User: What is the target, and where does the binder sit?

Reply: The target is a PadR-family transcription regulator from a Candidatus Bathyarchaeota archaeon. A 93-residue minibinder covers a site formed by helices and neighboring strands and loops. All structures and outcomes here are computed rather than measured, with each swap judged by how a prediction model scores the interface.

User: Here is the target: MPRPKGSLGETKLKILAIICFNERCNEHSYGYNVWLKLKEKFHCYMNDGGLRNVYHHLESLYRLGLIMKNGNVKVNGAPPRMTYVLTESGKALKDKYEKYLKLLM

And the starting binder: SKEELKRRLREFFREKGLLDLRDYLPSEAEEVARWIVREMKKFFGDDYSLVQEIFSDEQLLNIFKNAVENQESFYIDILFAAIDGDSDALLNQ

This is the structural model for those sequences.
């Protein structure tokens, strides 16, 4: 069944929850650690190929205005990574992803 | 063996979060490529010579730089094809 236009899929809601959780924990969100959390907590995208799907979802959420780029952060001496935070619009959808946010806790 | 080298390379890429390079900025591709090669040397230690039997440092830097610049996810396939002896893989850089 195709998802109605304008609605968010389950995986996008899980990603919003992960970004929300990371912000509450004062941790940065970037594609790789979002993927690790999806695997660990939601058992999504378990194989290495699933990482590309995470990048597609992040781009989609960005185009929808639900996340924004939050500059670059260096972690553990690695070159800077692009990070993401929720926009006000993304925060307003908390009722939609709250059940996933509770599972991260 | 070729399969062991591939296994160690995949382990390296997984451990360093390099299974996909799209977290990194295209404008910093050369810095990223140099960092990856440095980390590879640390990971392999004395066994880095096994990598050099197939790849020069310059070839590796070009592969990683291109992957970051072009936001490509298939660079590992290029490396593994070269290890398997597919010389055309390196020509597509």
């Amino acid at each position: 069944m195709p998802r109605p236009k304008g609605s968010l899929g389950e995986t996008k809601l899980k990603i919003l929850a992960i970004i929300c959780f990371n912000e509450r924990c004062n941790e940065h969100s970037y594609g790789y650690n979002v993927w690790l959390k999806l695997k660990e907590k939601f058992h999504c995208y378990m194989n290495d190929g699933g990482l590309r799907n995470v990048y597609h979802h992040l781009e989609s959420l960005y185009r929808l205005g639900l996340i924004m780029k939050n500059g670059n952060v260096k972690v553990n001496g690695a070159p800077p990574r692009m990070t993401y935070v929720l926009t006000e619009s993304g925060k307003a959808l908390k009722d939609k992803y709250e059940k996933y946010l509770k599972l991260l806790m | 063996s070729k399969e062991e080298l591939k296994r160690r390379l995949r382990e390296f890429f997984r451990e360093k979060g390099l299974l996909d390079l799209r977290d990194y900025l295209p404008s910093e591709a050369e810095e990223v490529a140099r960092w990856i090669v440095r980390e590879m040397k640390k990971f392999f230690g004395d066994d880095y010579s096994l990598v050099q039997e197939i790849f020069s440092d310059e070839q590796l830097l070009n592969i990683f730089k291109n992957a970051v610049e072009n936001q490509e996810s298939f660079y590992i396939d290029i490396l593994f094809a070269a290890i398997d002896g597919d010389s055309d893989a390196l020509l597509n850089q």

What happens on swapping the binder's tyrosine 24 to phenylalanine and glutamate 28 to asparagine?

Reply: Tyr24 rests against target Pro79 and Arg81, hydrogen bonding to the latter, while Glu28 has no lasting contact. The variant scores above the start and becomes the best design so far, the base for further swaps. Phe24 keeps both packing partners, and Asn28 grazes target Pro80. The binder's Gly17 backbone now bonds to target Arg81, and binder Glu31 meets target Pro79. The hydroxyl seems dispensable, though neither swap is tested alone.

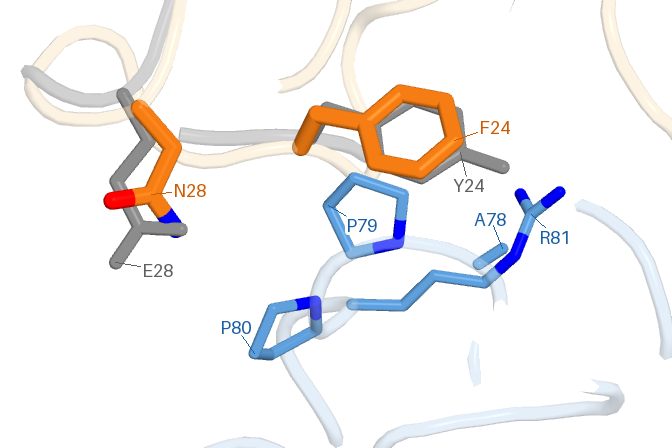
The swaps to Phe24 and Asn28 near target Pro79, Pro80 and Arg81, with old side chains gray, new ones orange and target residues blue. Dashes in these pictures mark polar contacts in a single prediction; the text counts only contacts that most of the models share.

User: What about glycine 17 to methionine, aspartate 20 to valine, valine 32 to leucine and tryptophan 35 to valine?

Reply: Gly17 bonds to target Arg81, Asp20 lies against target Leu51 and Tyr55, and Val32 and Trp35 meet target Pro79, with Trp35 also reaching Ala78. This variant scores far below the best design so far and is dropped. It cannot be placed reliably, so the cause is unclear.

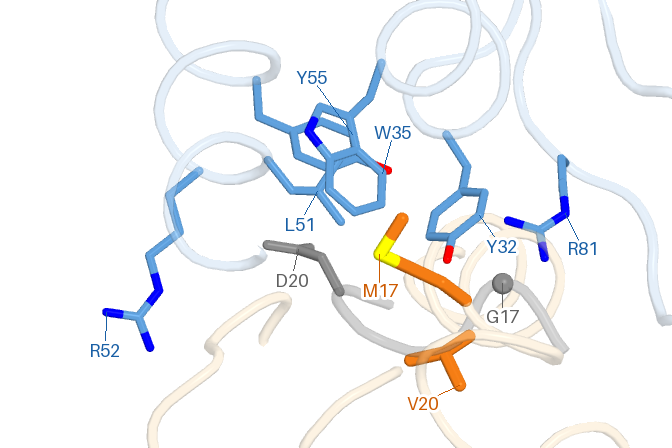
The swaps to Met17 and Val20, overlaid on the earlier pose near target Leu51, Tyr55 and Arg81.

User: And phenylalanine 13 to tryptophan, aspartate 23 to proline, phenylalanine 74 to proline and aspartate 77 to valine?

Reply: Asp23 hydrogen bonds to target Gly31, Tyr32, Tyr55 and Met82 and pairs with Arg81. Phe74 grazes target Arg52, Asp77 forms a salt bridge with it, and Phe13 has no stable contact. The swaps are expected to hurt greatly and are discarded. The binding position is uncertain, but proline lacks both the carboxylate and the backbone NH of Asp23, a plausible cause.

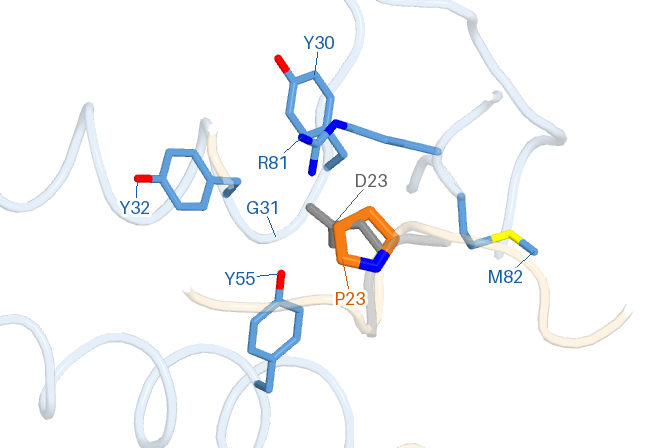
Aspartate 23 to proline, overlaid on the earlier pose among target Gly31, Tyr32, Tyr55, Arg81 and Met82.

User: How do leucine 25 to proline and aspartate 77 to glutamate fare?

Reply: Leu25 touches target Asn72 and Met82, and Asp77 pairs with target Arg52. The variant is expected to be a much stronger binder, and both swaps carry forward. Pro25 stays against target Met82, Glu77 keeps the salt bridge, and binder Ser73 settles against target Arg52. Proline may stiffen the binding loop, or the longer acid may reach its partner more easily.

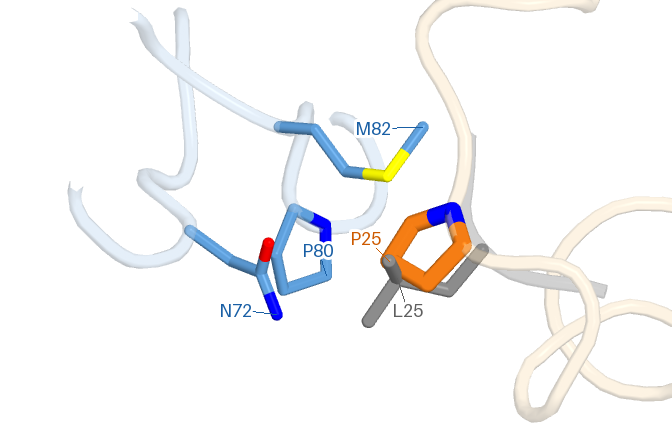
Leucine 25 to proline, beside target Asn72, Pro80 and Met82.

User: What of arginine 14 to asparagine and phenylalanine 24 to tyrosine?

Reply: Arg14 has a backbone hydrogen bond to target Tyr32 and a salt bridge with Asp48, while Phe24 lies against target Pro79 and Arg81. The pair is far inferior by the score and is dropped. Asn14 only brushes target Tyr32, Tyr24 adds contact with target Pro80, and binder Gly17 loses its bond. The missing polar links probably outweigh the added packing.

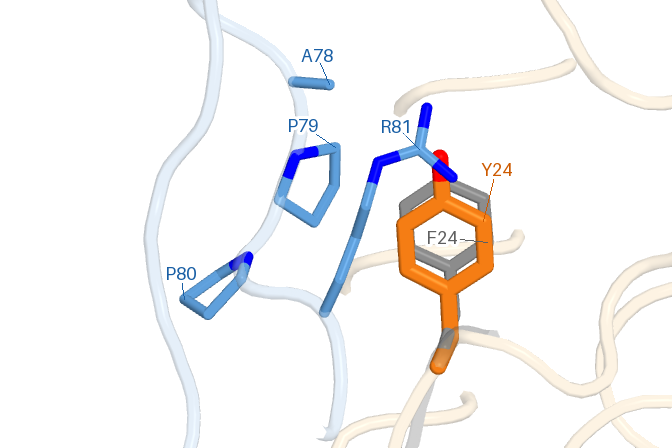
Phenylalanine 24 to tyrosine, beside target Pro79, Pro80 and Arg81.

User: And aspartate 20 to asparagine with phenylalanine 24 to leucine?

Reply: Asp20 contacts target Leu51 and Tyr55, and Phe24 contacts target Pro79 and Arg81. These swaps are expected to reduce affinity sharply, so neither stays. No dependable pose emerges, though losing the charge or the flat ring could matter.

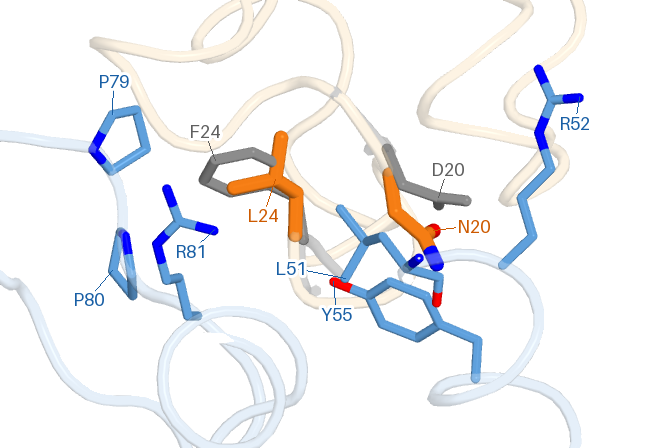
The swaps to Asn20 and Leu24, overlaid on the earlier pose near target Leu51, Tyr55, Pro79 and Arg81.

User: What about arginine 22 to methionine, phenylalanine 24 to lysine, tryptophan 35 to phenylalanine and glutamate 77 to leucine?

Reply: In order, their target partners are Tyr55, Pro79 with Arg81, Ala78 with Pro79, and Arg52. The variant scores far below the best design so far and is set aside. Its placement is unresolved, but leucine cannot form a salt bridge, and lysine might repel target Arg81.

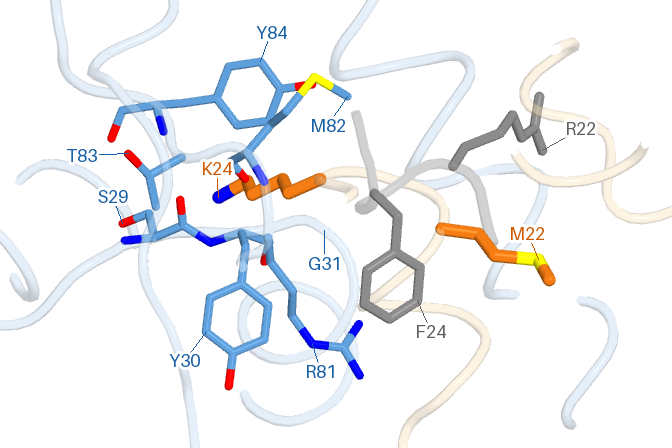
The swaps to Met22 and Lys24, overlaid on the earlier pose near target Tyr30, Arg81 and Met82.

User: How about arginine 22 to lysine and serine 73 to proline?

Reply: Arg22 leans on target Tyr55, while Ser73 touches target Arg52 and makes a backbone hydrogen bond to it. The pair is expected to hurt badly and is dropped. Lys22 keeps its partner, and Pro73 keeps the bond but loses the packing. Such small contact changes hardly explain the drop.

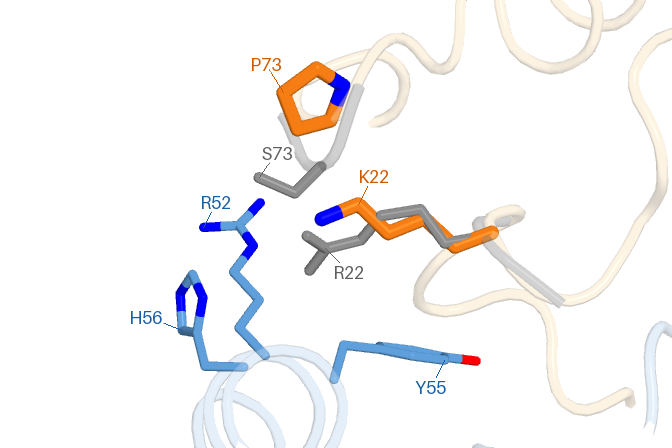
The swaps to Lys22 and Pro73, near target Arg52, Tyr55 and His56.

User: And glutamine 52 to glutamate with alanine 67 to serine?

Reply: Neither binder residue consistently touches the target. The score is essentially unchanged, and the best design so far stands. Binder Ser73 gains a hydrogen bond to target Arg52, but both new residues remain off the interface, which may explain the tolerance.

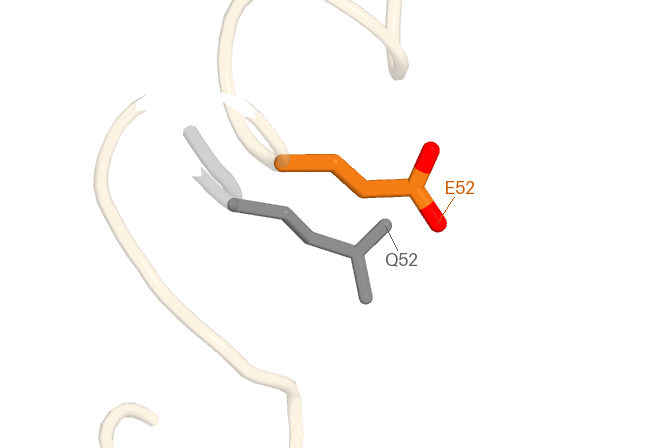
Glutamine 52 to glutamate, with no target residue close enough to draw.

User: What of lysine 16 to leucine, leucine 18 to isoleucine, proline 25 to serine and serine 49 to aspartate?

Reply: Lys16 bonds through its backbone to target Arg81, Pro25 rests on target Met82, and the others lack steady contacts. The variant is expected to be a much weaker binder and is discarded. Leu16 keeps the bond and Asp49 stays clear, while Ile18 grazes target Tyr32 and Arg81, and Ser25 merely brushes target Asn72. Target Arg52 loses its packing with binder Ser73 and its bridge to binder Glu77. A looser loop may contribute.

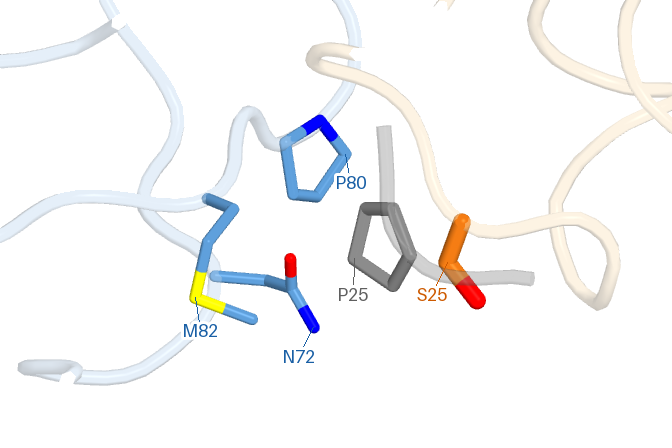
Proline 25 to serine, beside target Asn72, Pro80 and Met82.

User: How do aspartate 20 to phenylalanine and glutamate 77 to tyrosine fare?

Reply: Asp20 sits against target Leu51 and Tyr55, and Glu77 pairs with target Arg52. By the score this variant is far inferior, and it is dropped. Phe20 keeps both partners and adds target Arg52, but Tyr77 makes no lasting contact and binder Ser73 loses its hold. Extra bulk apparently cannot replace the polar links to that arginine.

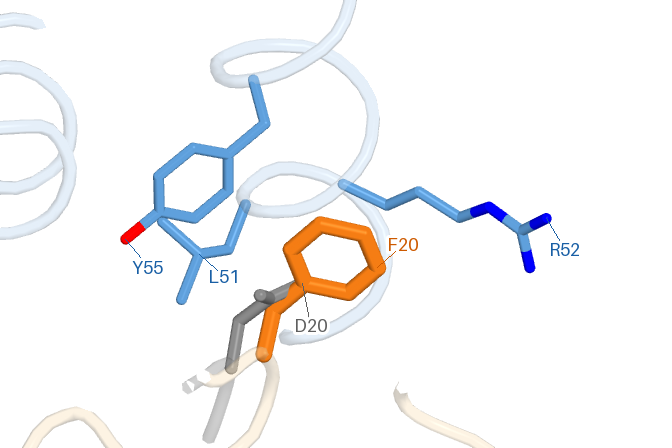
Aspartate 20 to phenylalanine, beside target Leu51, Arg52 and Tyr55.

User: And leucine 19 to histidine with aspartate 20 to leucine?

Reply: Leu19 nestles against target Trp35 and Asp48, and Asp20 against target Leu51 and Tyr55. The swaps are expected to reduce affinity greatly and are left behind. Without a trustworthy pose, one can only guess that reversing the greasy and polar pattern suits this patch poorly.

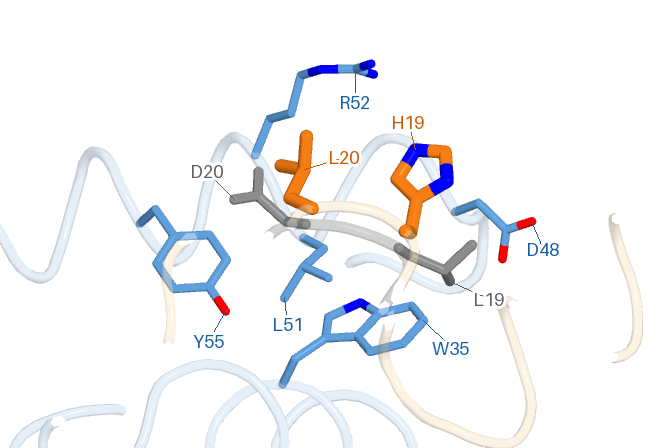
The swaps to His19 and Leu20, near target Trp35, Asp48, Leu51 and Tyr55.

User: What about arginine 14 to tryptophan, leucine 19 to methionine, aspartate 20 to threonine and phenylalanine 24 to proline?

Reply: Together the old residues touch target Tyr32, Trp35, Asp48, Leu51, Tyr55, Pro79 and Arg81. Scoring far below the best design so far, the variant is dropped. It has no reliable placement, perhaps because so much of the interface changes at once.

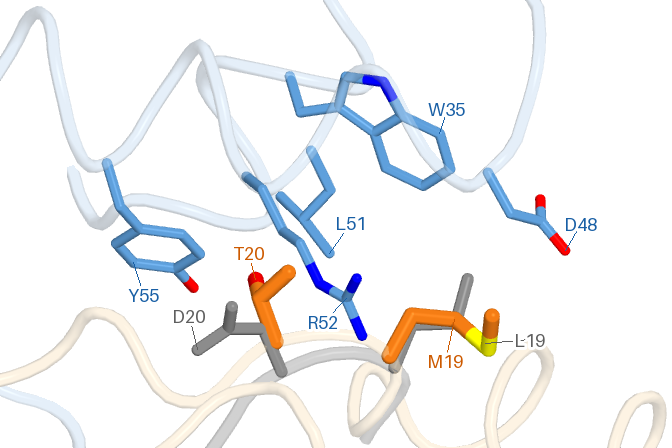
The swaps to Met19 and Thr20, overlaid on the earlier pose near target Trp35, Asp48, Leu51 and Tyr55.

User: And arginine 10 to leucine, lysine 16 to arginine, glycine 17 to asparagine and phenylalanine 24 to leucine?

Reply: Arg10 grazes target Asp48, the Lys16 and Gly17 backbones bond to target Arg81, and Phe24 meets target Pro79 and Arg81. A much weaker binder is expected, so nothing carries forward. The pose is unsettled, though losing glycine's backbone freedom or the aromatic ring might be responsible.

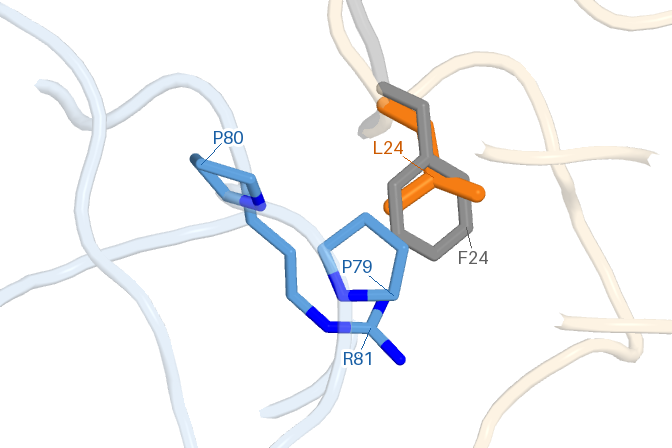
Phenylalanine 24 to leucine, overlaid on the earlier pose near target Pro79, Pro80 and Arg81.

User: How about phenylalanine 24 to valine and glutamate 31 to phenylalanine?

Reply: Both old residues touch target Pro79, and Phe24 also meets target Arg81. The pair is expected to hurt severely and is discarded. New contacts are uncertain. Every variant lacking an aromatic residue at binder position 24 fares poorly, suggesting the ring matters, although each carries other swaps.

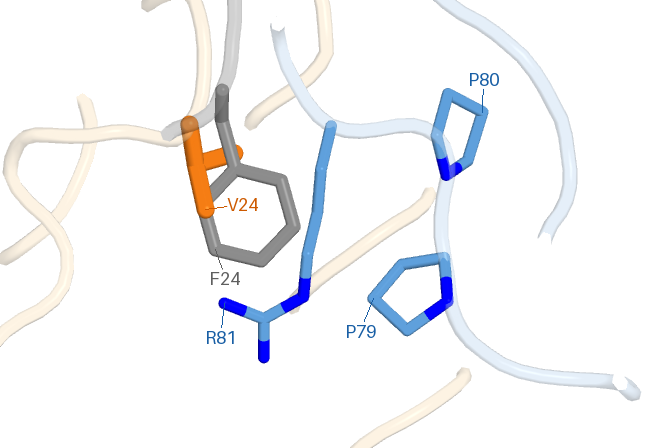
Phenylalanine 24 to valine, beside target Pro79, Pro80 and Arg81.

User: What of arginine 14 to serine and asparagine 28 to valine?

Reply: Arg14 links to target Tyr32 and Asp48, while Asn28 skims target Pro79 and Pro80. The variant is inferior by the score and is not kept. Ser14 retains the backbone bond, Val28 rests on target Pro80, and binder Phe74 on target Arg52. The lost salt bridge is a likely cost.

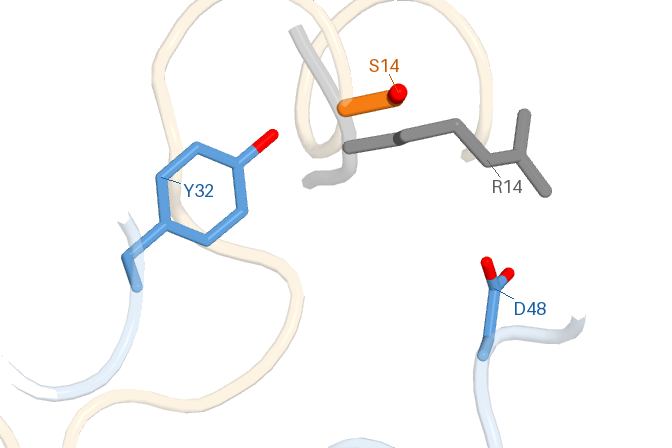
Arginine 14 to serine, beside target Tyr32 and Asp48.

User: And phenylalanine 43 to tyrosine with serine 87 to lysine?

Reply: Neither has a regular target partner. The swaps are expected to enhance affinity, and both join the best design so far. The new residues also lack steady target contacts, so the contacts do not explain the gain.

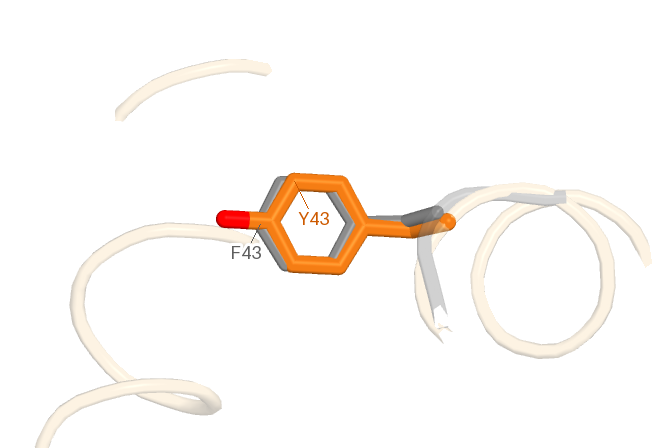
Phenylalanine 43 to tyrosine, with no target residue close enough to draw.

User: What about glutamine 59 to glycine and tyrosine 75 to valine?

Reply: Both sit in binder helices without lasting target contact. The variant scores below the best design so far and is dropped. Neither new residue engages the target. Binder Arg10 and Phe74 gain contacts with target Asp48, while binder Ser73 trades its packing and backbone bond to target Arg52 for another hydrogen bond. Glycine and valine may destabilize their helices.

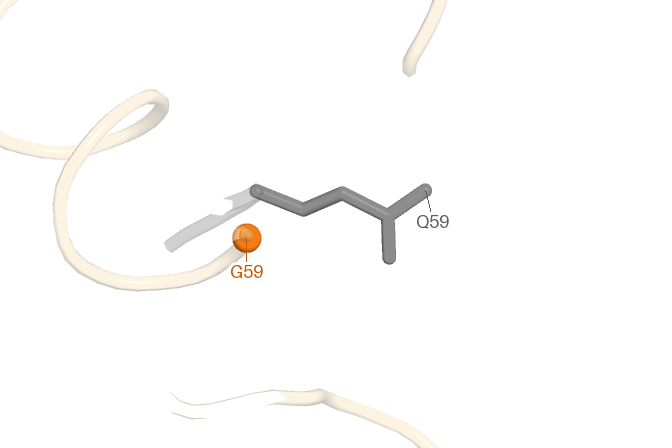
Glutamine 59 to glycine, with no target residue close enough to draw.

User: How do serine 27 to glutamate, alanine 67 to histidine, glutamate 69 to arginine and phenylalanine 74 to glycine fare?

Reply: Phe74 brushes target Arg52, and the rest have no stable contact. This variant is superior by the score and is kept. Gly74 still grazes that arginine, the others remain uninvolved, and binder Ser73 loses its backbone bond. These contacts leave the improvement unexplained.

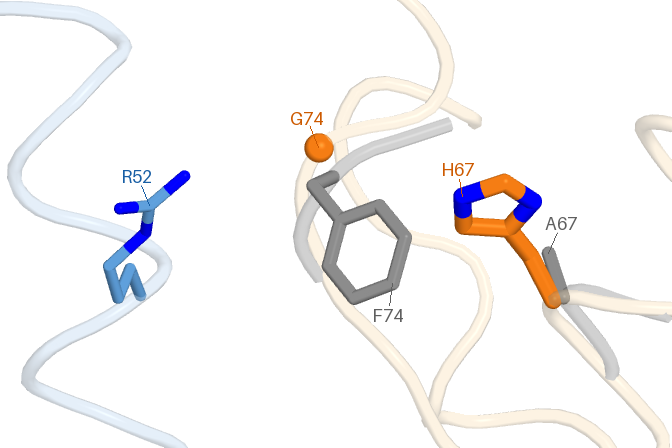
The swaps to Gly74 and His67, with target Arg52.

User: Which design is best overall?

Reply: That last variant, which scores far above the start: SKEELKRRLREFFREKGLLDLRDFPPENAEEVARWIVREMKKYFGDDYSLVQEIFSDEQLLNIFKNHVRNQESGYIEILFAAIDGDKDALLNQ

It carries Phe24, Pro25, Glu27, Asn28, Tyr43, His67, Arg69, Gly74, Glu77 and Lys87.

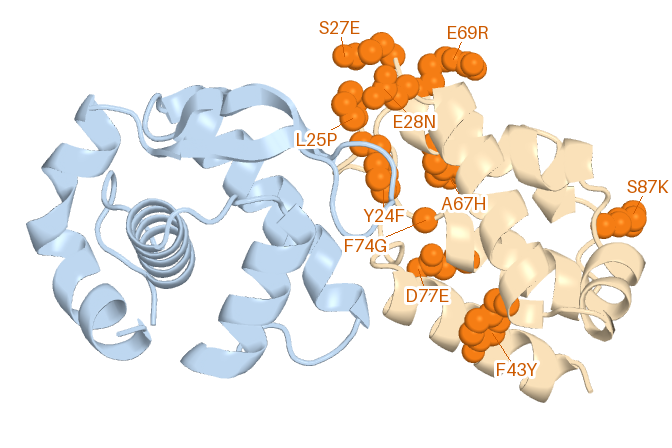
The final complex, with the target pale blue, the binder pale orange and side chains that differ from the start as orange spheres.

User: What does this target want from a binder?

Reply: The predictions favor a loop centered on binder Asp23, a small acid that bonds to the target's backbone, Tyr55 and Arg81. Around it they favor hydrophobic Leu19 against target Trp35, Asp20 and Arg22 against target Tyr55, aromatic Phe24 against target Pro79 and Arg81, and rigid Pro25 against target Met82.

On the flanks, they favor complementary charges, with binder Arg10 and Arg14 facing target Asp48 and binder Glu77 facing target Arg52. The backbones of binder Lys16 and Gly17 hold target Arg81, while binder Glu31, Val32 and Trp35 surround target Pro79.

They disfavor replacing the binder's acids at 20 and 23, removing its ring at 24, or neutralizing its positions 14 and 77. Because the swaps always come in groups, each single-position preference remains an inference.